# Nanobody mutants against 2,4-dihydroxyhept-2-ene-1,7-dioic acid aldolase

The target is a bacterial 2,4-dihydroxyhept-2-ene-1,7-dioic acid aldolase.

Target sequence: MADLRGARPMQTEATVATQHGALYIKKLCRHFGHKVPVQRADNKARIEFPFGDCRIVVDDNHVHFTMTVAAPDDLSRAEQVVADHFVRMATHDQPQVVWNRSRS

Starting nanobody, numbered sequentially along the chain: QVKLQQSGGGLVQPGGSLRLSCAASESILRGYVVGWYRQAPGNQRELVATIGTNGRAVYADSVKGRFTISRDNAKNTVYLQMNNLEPGDTAVYYCNLDNFGSNGPDIDYWGQGTQVTVSS

The two are predicted to dock like this:
Amino acid sequence: MADLRGARPMQTEATVATQHGALYIKKLCRHFGHKVPVQRADNKARIEFPFGDCRIVVDDNHVHFTMTVAAPDDLSRAEQVVADHFVRMATHDQPQVVWNRSRS
Amino acid sequence: QVKLQQSGGGLVQPGGSLRLSCAASESILRGYVVGWYRQAPGNQRELVATIGTNGRAVYADSVKGRFTISRDNAKNTVYLQMNNLEPGDTAVYYCNLDNFGSNGPDIDYWGQGTQVTVSS
């Protein structure tokens, strides 16, 4: 049976271990809020980049990122932009961001 | 070193249309998200529209359905088509190139601004 070529991933996520997630997400949201729409309430945030939608959930020990991009070619850029800025904000520890791509 | 040359703008009546242009002096659009911002007197600069390197556009709620952003990487030019203009659209409009810190430090460039005035 002839099947479609595999669909390219359009979603990626990361769970980052840190006890400082609320502070880091506050900084991240402040940085981008002057350039793109940002919503932040309670332990959740959303950043609407031109290349994709970034949703964030924070708990006591983790930050959970979920991003959906408009085109598969934007995934690498979206991952790089978010991770690089998050690591810059993470002044109390040196958390690693590991992305796991999936089909939306 | 990079210069953004803005053109277009002017005075129009409500319901009218204008097309703003922003040309970069170098072939750099490929690596940048392009944006249009506006600032009315006494207000902070606000986002109007952005268009990513893949052509995906994002609009402020106040302009959705009336404004269209586009980019032409071969001509190093970005456009903002503004239709059904309202007095609340009166502002200085700025074009912007922004790499969002991709592959290094945050780098952005701004045009000098173009006045748009909507009045009867």

Each effect comes from comparing predicted complexes, so structures and outcomes alike are computed rather than measured.

## CDR2 and CDR1

Predicted binding after R56L is reduced relative to the baseline, the best design so far. In the binder's CDR2, R56 hydrogen-bonds to the backbone of target P50 and rests against target A70. Leucine is shorter and has no side-chain hydrogen-bond donor, which may be why the mutant cannot be placed reliably on the target.

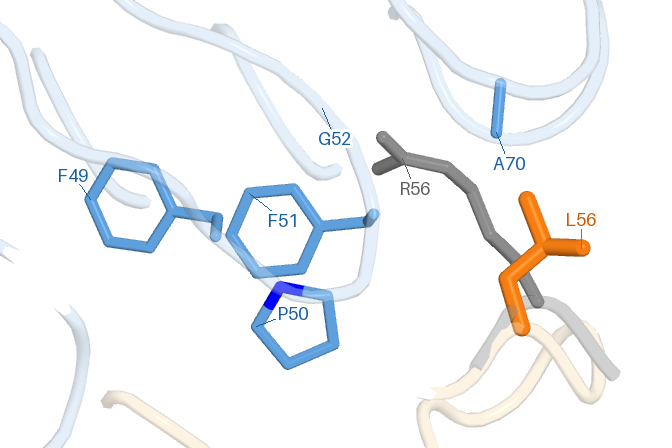
R56L beside target F49, P50, F51, G52 and A70, with the old side chain in gray, the new one in orange and target residues in blue. Each close-up shows one of several predicted models, with close polar atoms joined by dashes; the discussion ignores those that don't recur across predictions.

Seemingly, the Y32N mutant also has lower computed affinity than the baseline. Binder Y32, in CDR1, makes no stable contact with the target, yet replacing it leaves the binding mode uncertain. The contacts do not explain this, although the ring might support the shape of the loop.

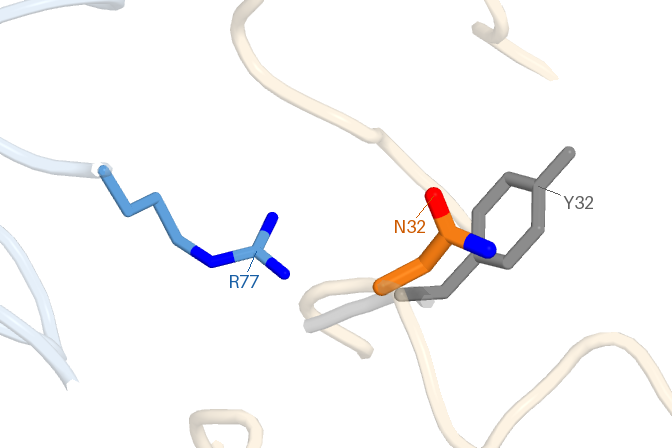
Y32N with target R77.

Should the binder carry both N54D and R56S, its affinity is expected to fall. In CDR2, N54 hydrogen-bonds to target D74, and an aspartate would set like charges close together. Serine is probably too short to replace R56 at the target's P50 backbone. No dependable complex emerges, and either mutation could be responsible.

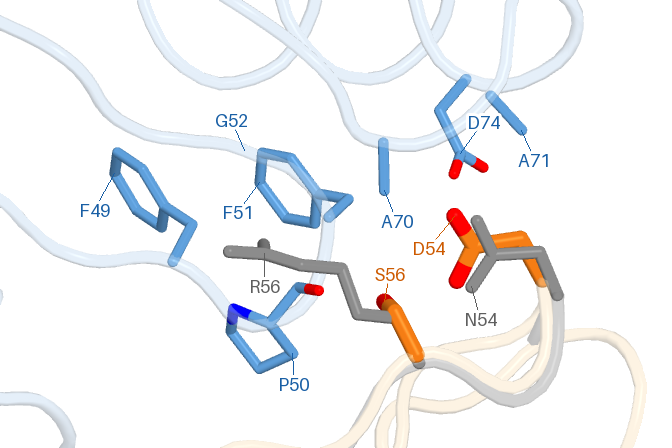
N54D and R56S, laid onto the earlier design's pose, with target P50, A70, D74 and neighbours.

## CDR3 and the target's helices

Modelled binding after P105G is reduced, and the mutant has no well-defined placement. Binder P105, in CDR3, only grazes target R88, so little direct contact is at stake. Proline restricts the backbone while glycine frees it, which suggests that the loop loses useful rigidity.

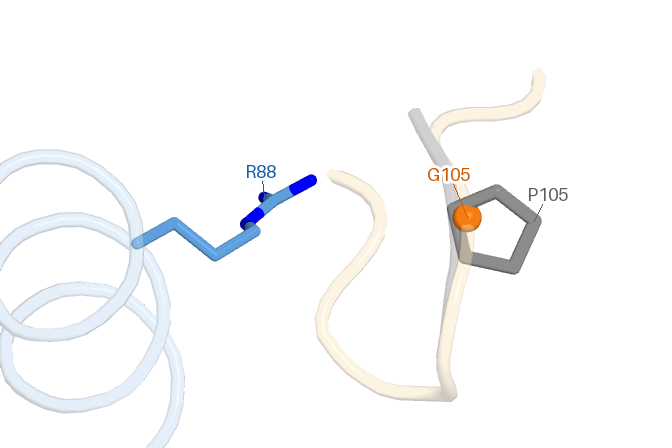
P105G with target R88.

The D106F mutant's predicted affinity is lower than the baseline's. Binder D106, in CDR3, hydrogen-bonds to target H31 and H85 and forms a salt bridge with target R88. A phenyl ring can replace none of these bonds, and the complex becomes uncertain. This helical patch appears to suit an acidic partner.

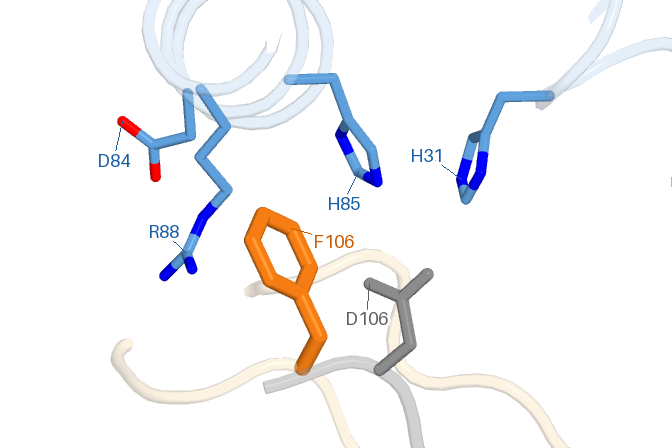
D106F among target H31, D84, H85 and R88.

With N54D and D106I together, affinity is expected to fall. Isoleucine removes the binder's carboxylate from target H31, H85 and R88, while aspartate again puts a negative charge beside target D74. The mutant finds no reliable position. Its loss agrees with that of D106F, but does not isolate the effect of N54D.

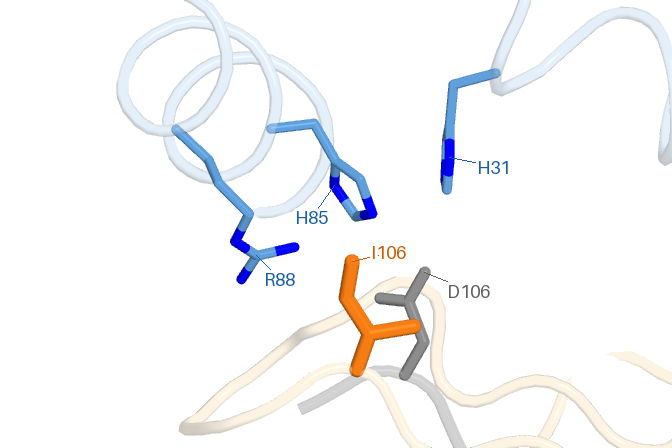
D106I with target H31, H85 and R88.

Predicted binding after N54S and D98Y is improved, and this mutant becomes the baseline. Binder S54 gives up the hydrogen bond to target D74 and only brushes that residue, A70 and A71. In CDR3, Y98 trades a salt bridge with target K35 for packing against it, plausibly along the lysine's hydrocarbon stem.

Elsewhere, binder N96 gains a hydrogen bond to K35, binder R56 meets target G52 and binder V58 meets target P37, while binder F100 loses contact with target V36. Neither mutation can be credited alone, but the two original polar bonds seem dispensable.

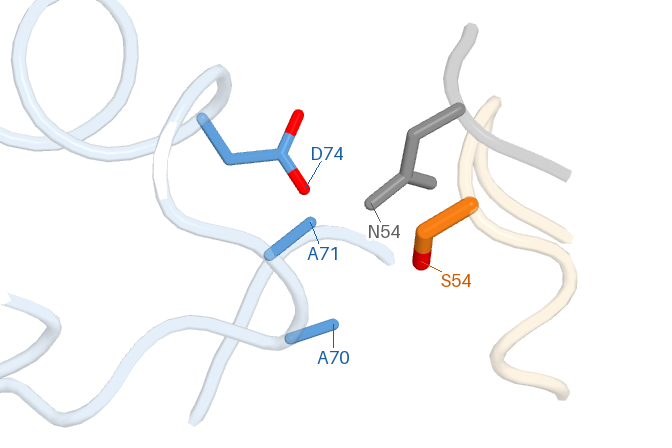
N54S near target A70, A71 and D74.

The F100S mutant has far lower computed affinity than the baseline. Binder F100, in CDR3, sits among target F32, F49, F51 and V81, and its backbone hydrogen-bonds to target R77. A small, polar serine cannot fill this largely aromatic pocket, and no convincing complex forms. The ring is probably a principal anchor.

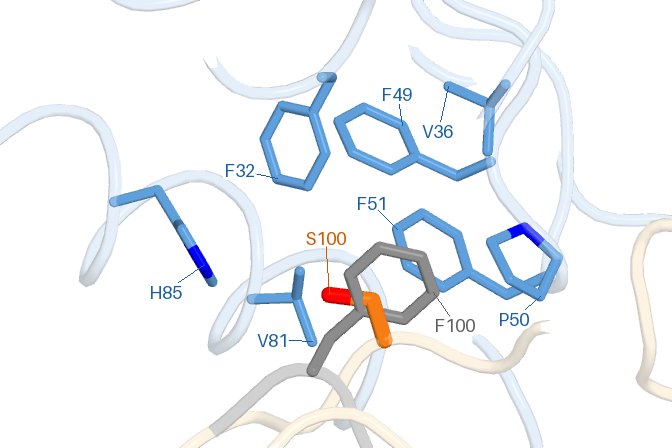
F100S among target F32, V36, F49, P50, F51, V81 and H85.

Should the binder carry N103G and D106E, its affinity is predicted to rise, and both mutations are carried forward. In CDR3, N103 only skims target D84 and R88, and G103 likewise skims target Q80. Binder E106 keeps the hydrogen bonds to target H31 and H85 and adds packing against H85, but loses the salt bridge to R88.

Nearby, binder F100 regains target V36, and binder S102 loses its packing against target Q80. Hydrogen bonding to target R77 shifts from binder N99's side chain and F100's backbone to N99's backbone. The longer acid or the more flexible glycine may help the loop settle, but their effects are not separated.

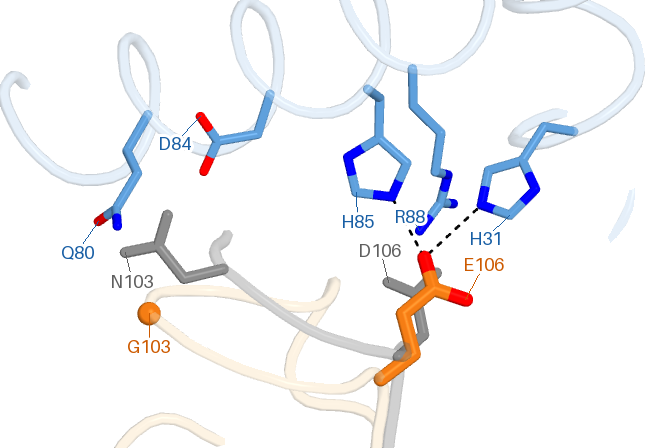
D106E and N103G with target H31, Q80, D84, H85 and R88.

## Around target K35 and P37

Modelled binding after V33I and Y98V is reduced. In the binder's CDR1, I33 lies against target P50 as valine does, whereas V98 scarcely reaches target K35. Binder N96 and N99 lose their hydrogen bonds to target K35 and R77, respectively. New ones appear, from binder F100's backbone to target H85 and from binder S102 to target Q80. Poorer coverage of K35 is a plausible cause of the decline, though V33I may contribute.

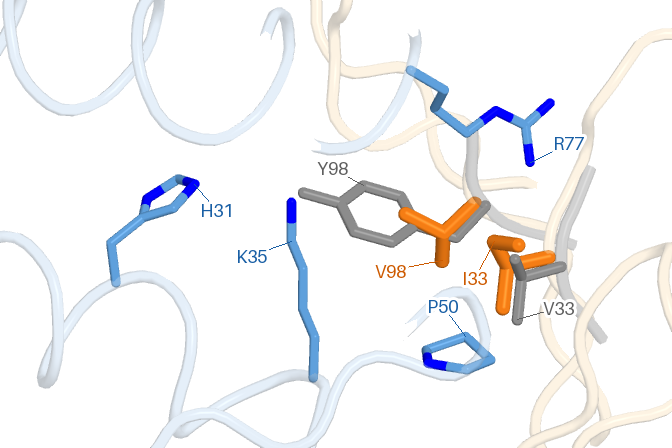
V33I and Y98V with target H31, K35, P50 and R77.

A mutant combining N96T and D108N has far lower predicted affinity than the baseline. Both CDR3 positions engage target K35, N96 through a hydrogen bond and D108 through a salt bridge. Threonine shortens the reach of the first and asparagine removes the charge of the second, and the binder's placement becomes unreliable. Polar partners for K35 seem important, although the pair does not reveal which matters more.

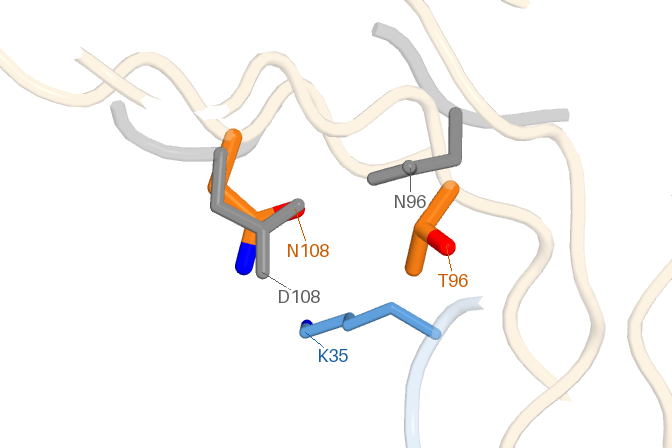
D108N and N96T around target K35.

With G31Y and V58A, affinity is expected to fall sharply. The backbone of binder G31, in CDR1, hydrogen-bonds to target R77, and binder V58, in CDR2, lies against target P37 and E48. Neither replacement keeps a stable contact, and binder N96 also loses its bond to target K35. Tyrosine may disturb a backbone shape that glycine permits, and alanine may be too small to reach the target. Either could account for the drop.

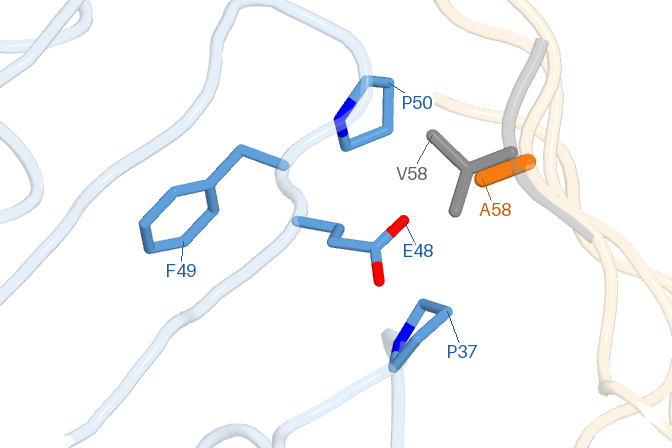
V58A with target P37, E48, F49 and P50.

Predicted binding after Y98K is improved, making this mutant the baseline. Like tyrosine, binder K98 packs against target K35, despite their shared charge. Binder F100 now also contacts K35, and binder S102 hydrogen-bonds to target Q80. Hydrogen bonds are lost from binder N96, N99 and E106 to target K35, R77 and H31, respectively.

These exchanges do not clearly explain the gain. Taken with the aspartate, tyrosine and valine versions, they suggest that position 98 benefits from a side chain long enough to lie along K35.

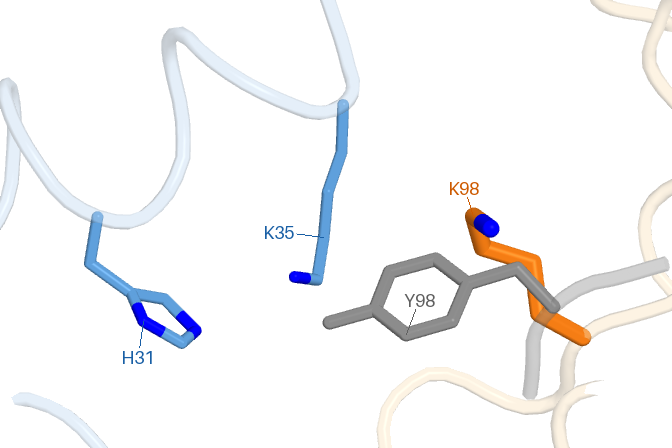
Y98K with target H31 and K35.

## The target's P50 loop and its surroundings

The R56Q mutant's computed affinity is far below the baseline's. Binder R56 now hydrogen-bonds to the backbone of target F49 and lies against target G52 and A70. Glutamine can donate hydrogen bonds, but it is shorter and uncharged, and the complex is no longer well defined. With the leucine and serine mutants, this points to a need for arginine's reach and guanidinium group.

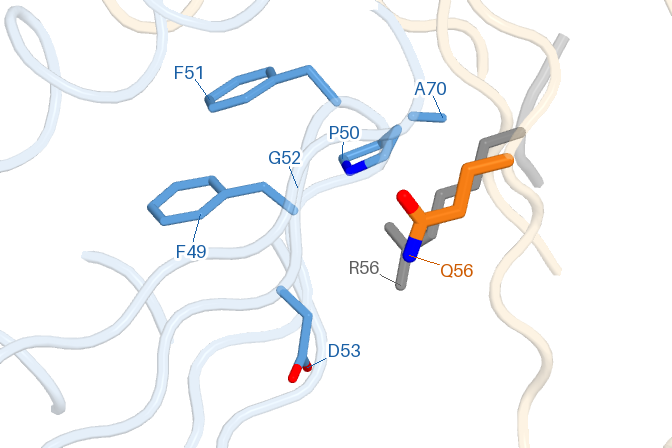
R56Q with target F49, P50, F51, G52, D53 and A70.

Should the binder carry V33F, its affinity is predicted to rise, and the mutation joins the baseline. Binder V33 contacts only target P50, whereas the larger F33 also reaches target F51 and R77. Binder V58 adds packing against target E48. An aromatic ring suits proline, phenylalanine and arginine neighbours, so broader contact may contribute to the gain.

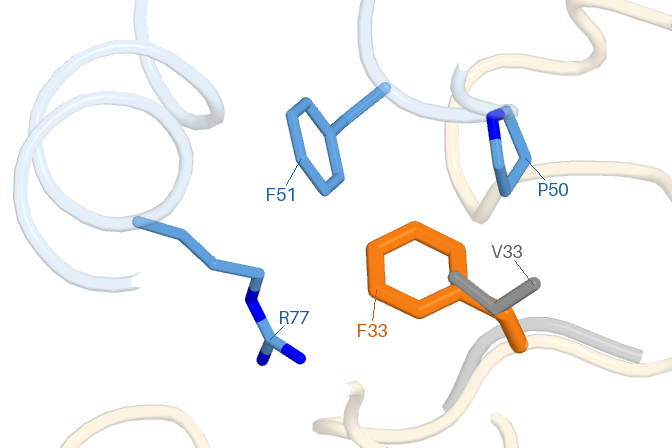
V33F with target P50, F51 and R77.

Modelled binding after S102N is essentially unchanged, and the baseline keeps serine. In the binder's CDR3, S102 hydrogen-bonds to target Q80, while N102 instead rests against target R77. One contact appears to offset the other, suggesting that either small polar residue can serve here.

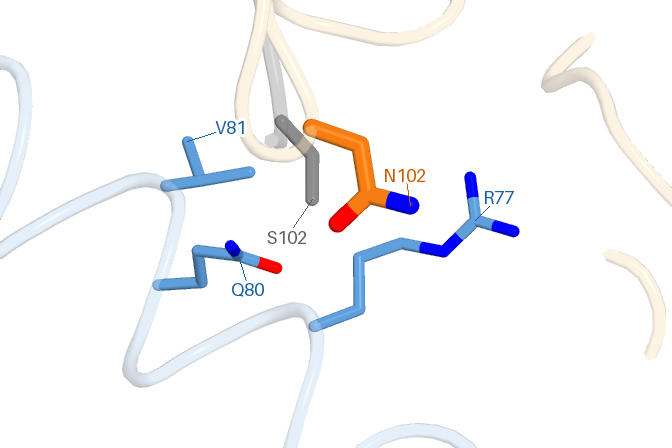
S102N with target R77, Q80 and V81.

The mutant bearing V58G and E106R has far lower predicted affinity than the baseline. Glycine removes the binder side chain that lies against target P37 and E48. Binder E106 by now forms a salt bridge with target K35, so arginine would turn attraction into repulsion. No reliable complex is found, and the loss cannot be assigned to one mutation.

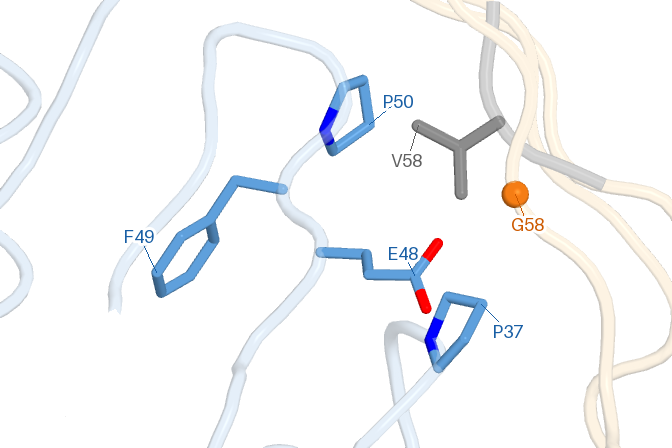
V58G with target P37, E48, F49 and P50.

With F33P, affinity is expected to hold roughly steady, and the baseline retains phenylalanine. Binder P33 keeps the contact with target P50 but not those with F51 and R77, and binder E106 loses its salt bridge to target K35. The contacts do not explain this tolerance. Proline might compensate by stiffening CDR1, but the result cautions against attributing the gain from V33F to ring contacts alone.

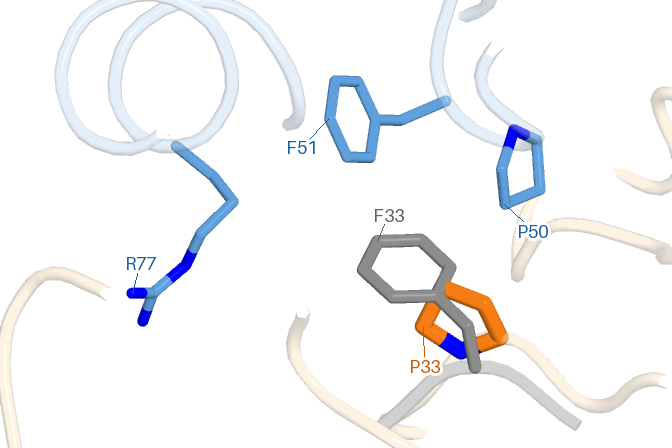
F33P with target P50, F51 and R77.

## The complete interface

The best design carries V33F, N54S, D98K, N103G and D106E. Its predicted binding is far better than that of the starting nanobody, and its interface is modelled with confidence.

Final sequence: QVKLQQSGGGLVQPGGSLRLSCAASESILRGYFVGWYRQAPGNQRELVATIGTSGRAVYADSVKGRFTISRDNAKNTVYLQMNNLEPGDTAVYYCNLKNFGSGGPEIDYWGQGTQVTVSS

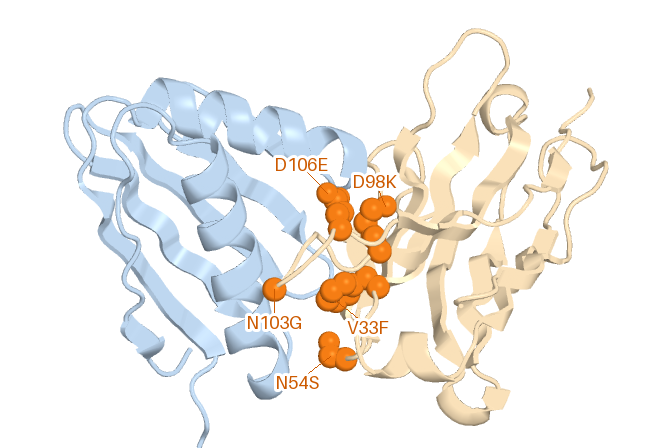
The whole final complex, with the target in pale blue, the binder in pale orange and side chains that differ from the start as orange spheres.

The predictions favor a large aromatic residue at binder position 100, filling the pocket lined by target F32, V36, F49, P50, F51 and V81. They also favor arginine at binder position 56, reaching the backbone of the target's F49–P50 segment. Binder T50 and F33 cover target P50, with proline doing about as well as phenylalanine at 33. Binder L47 and V58 supply hydrophobic contact around target P37.

Around target K35, the preferred arrangement combines a long side chain at binder position 98 with an acid at 106, while binder Y37 hydrogen-bonds to the lysine's backbone. Small residues fit at the binder's margins: glycine at 31 and 103, serine at 54, and serine or asparagine at 102.

The predictions argue against serine at binder position 100, shorter residues at 56 and loss of the acid at 106. Binder Y32 and P105 also seem worth keeping despite making little direct contact. Evidence from paired mutations alone further discourages aspartate at 54, valine at 98, tyrosine at 31, shrinking V58, and changing N96 and D108 together.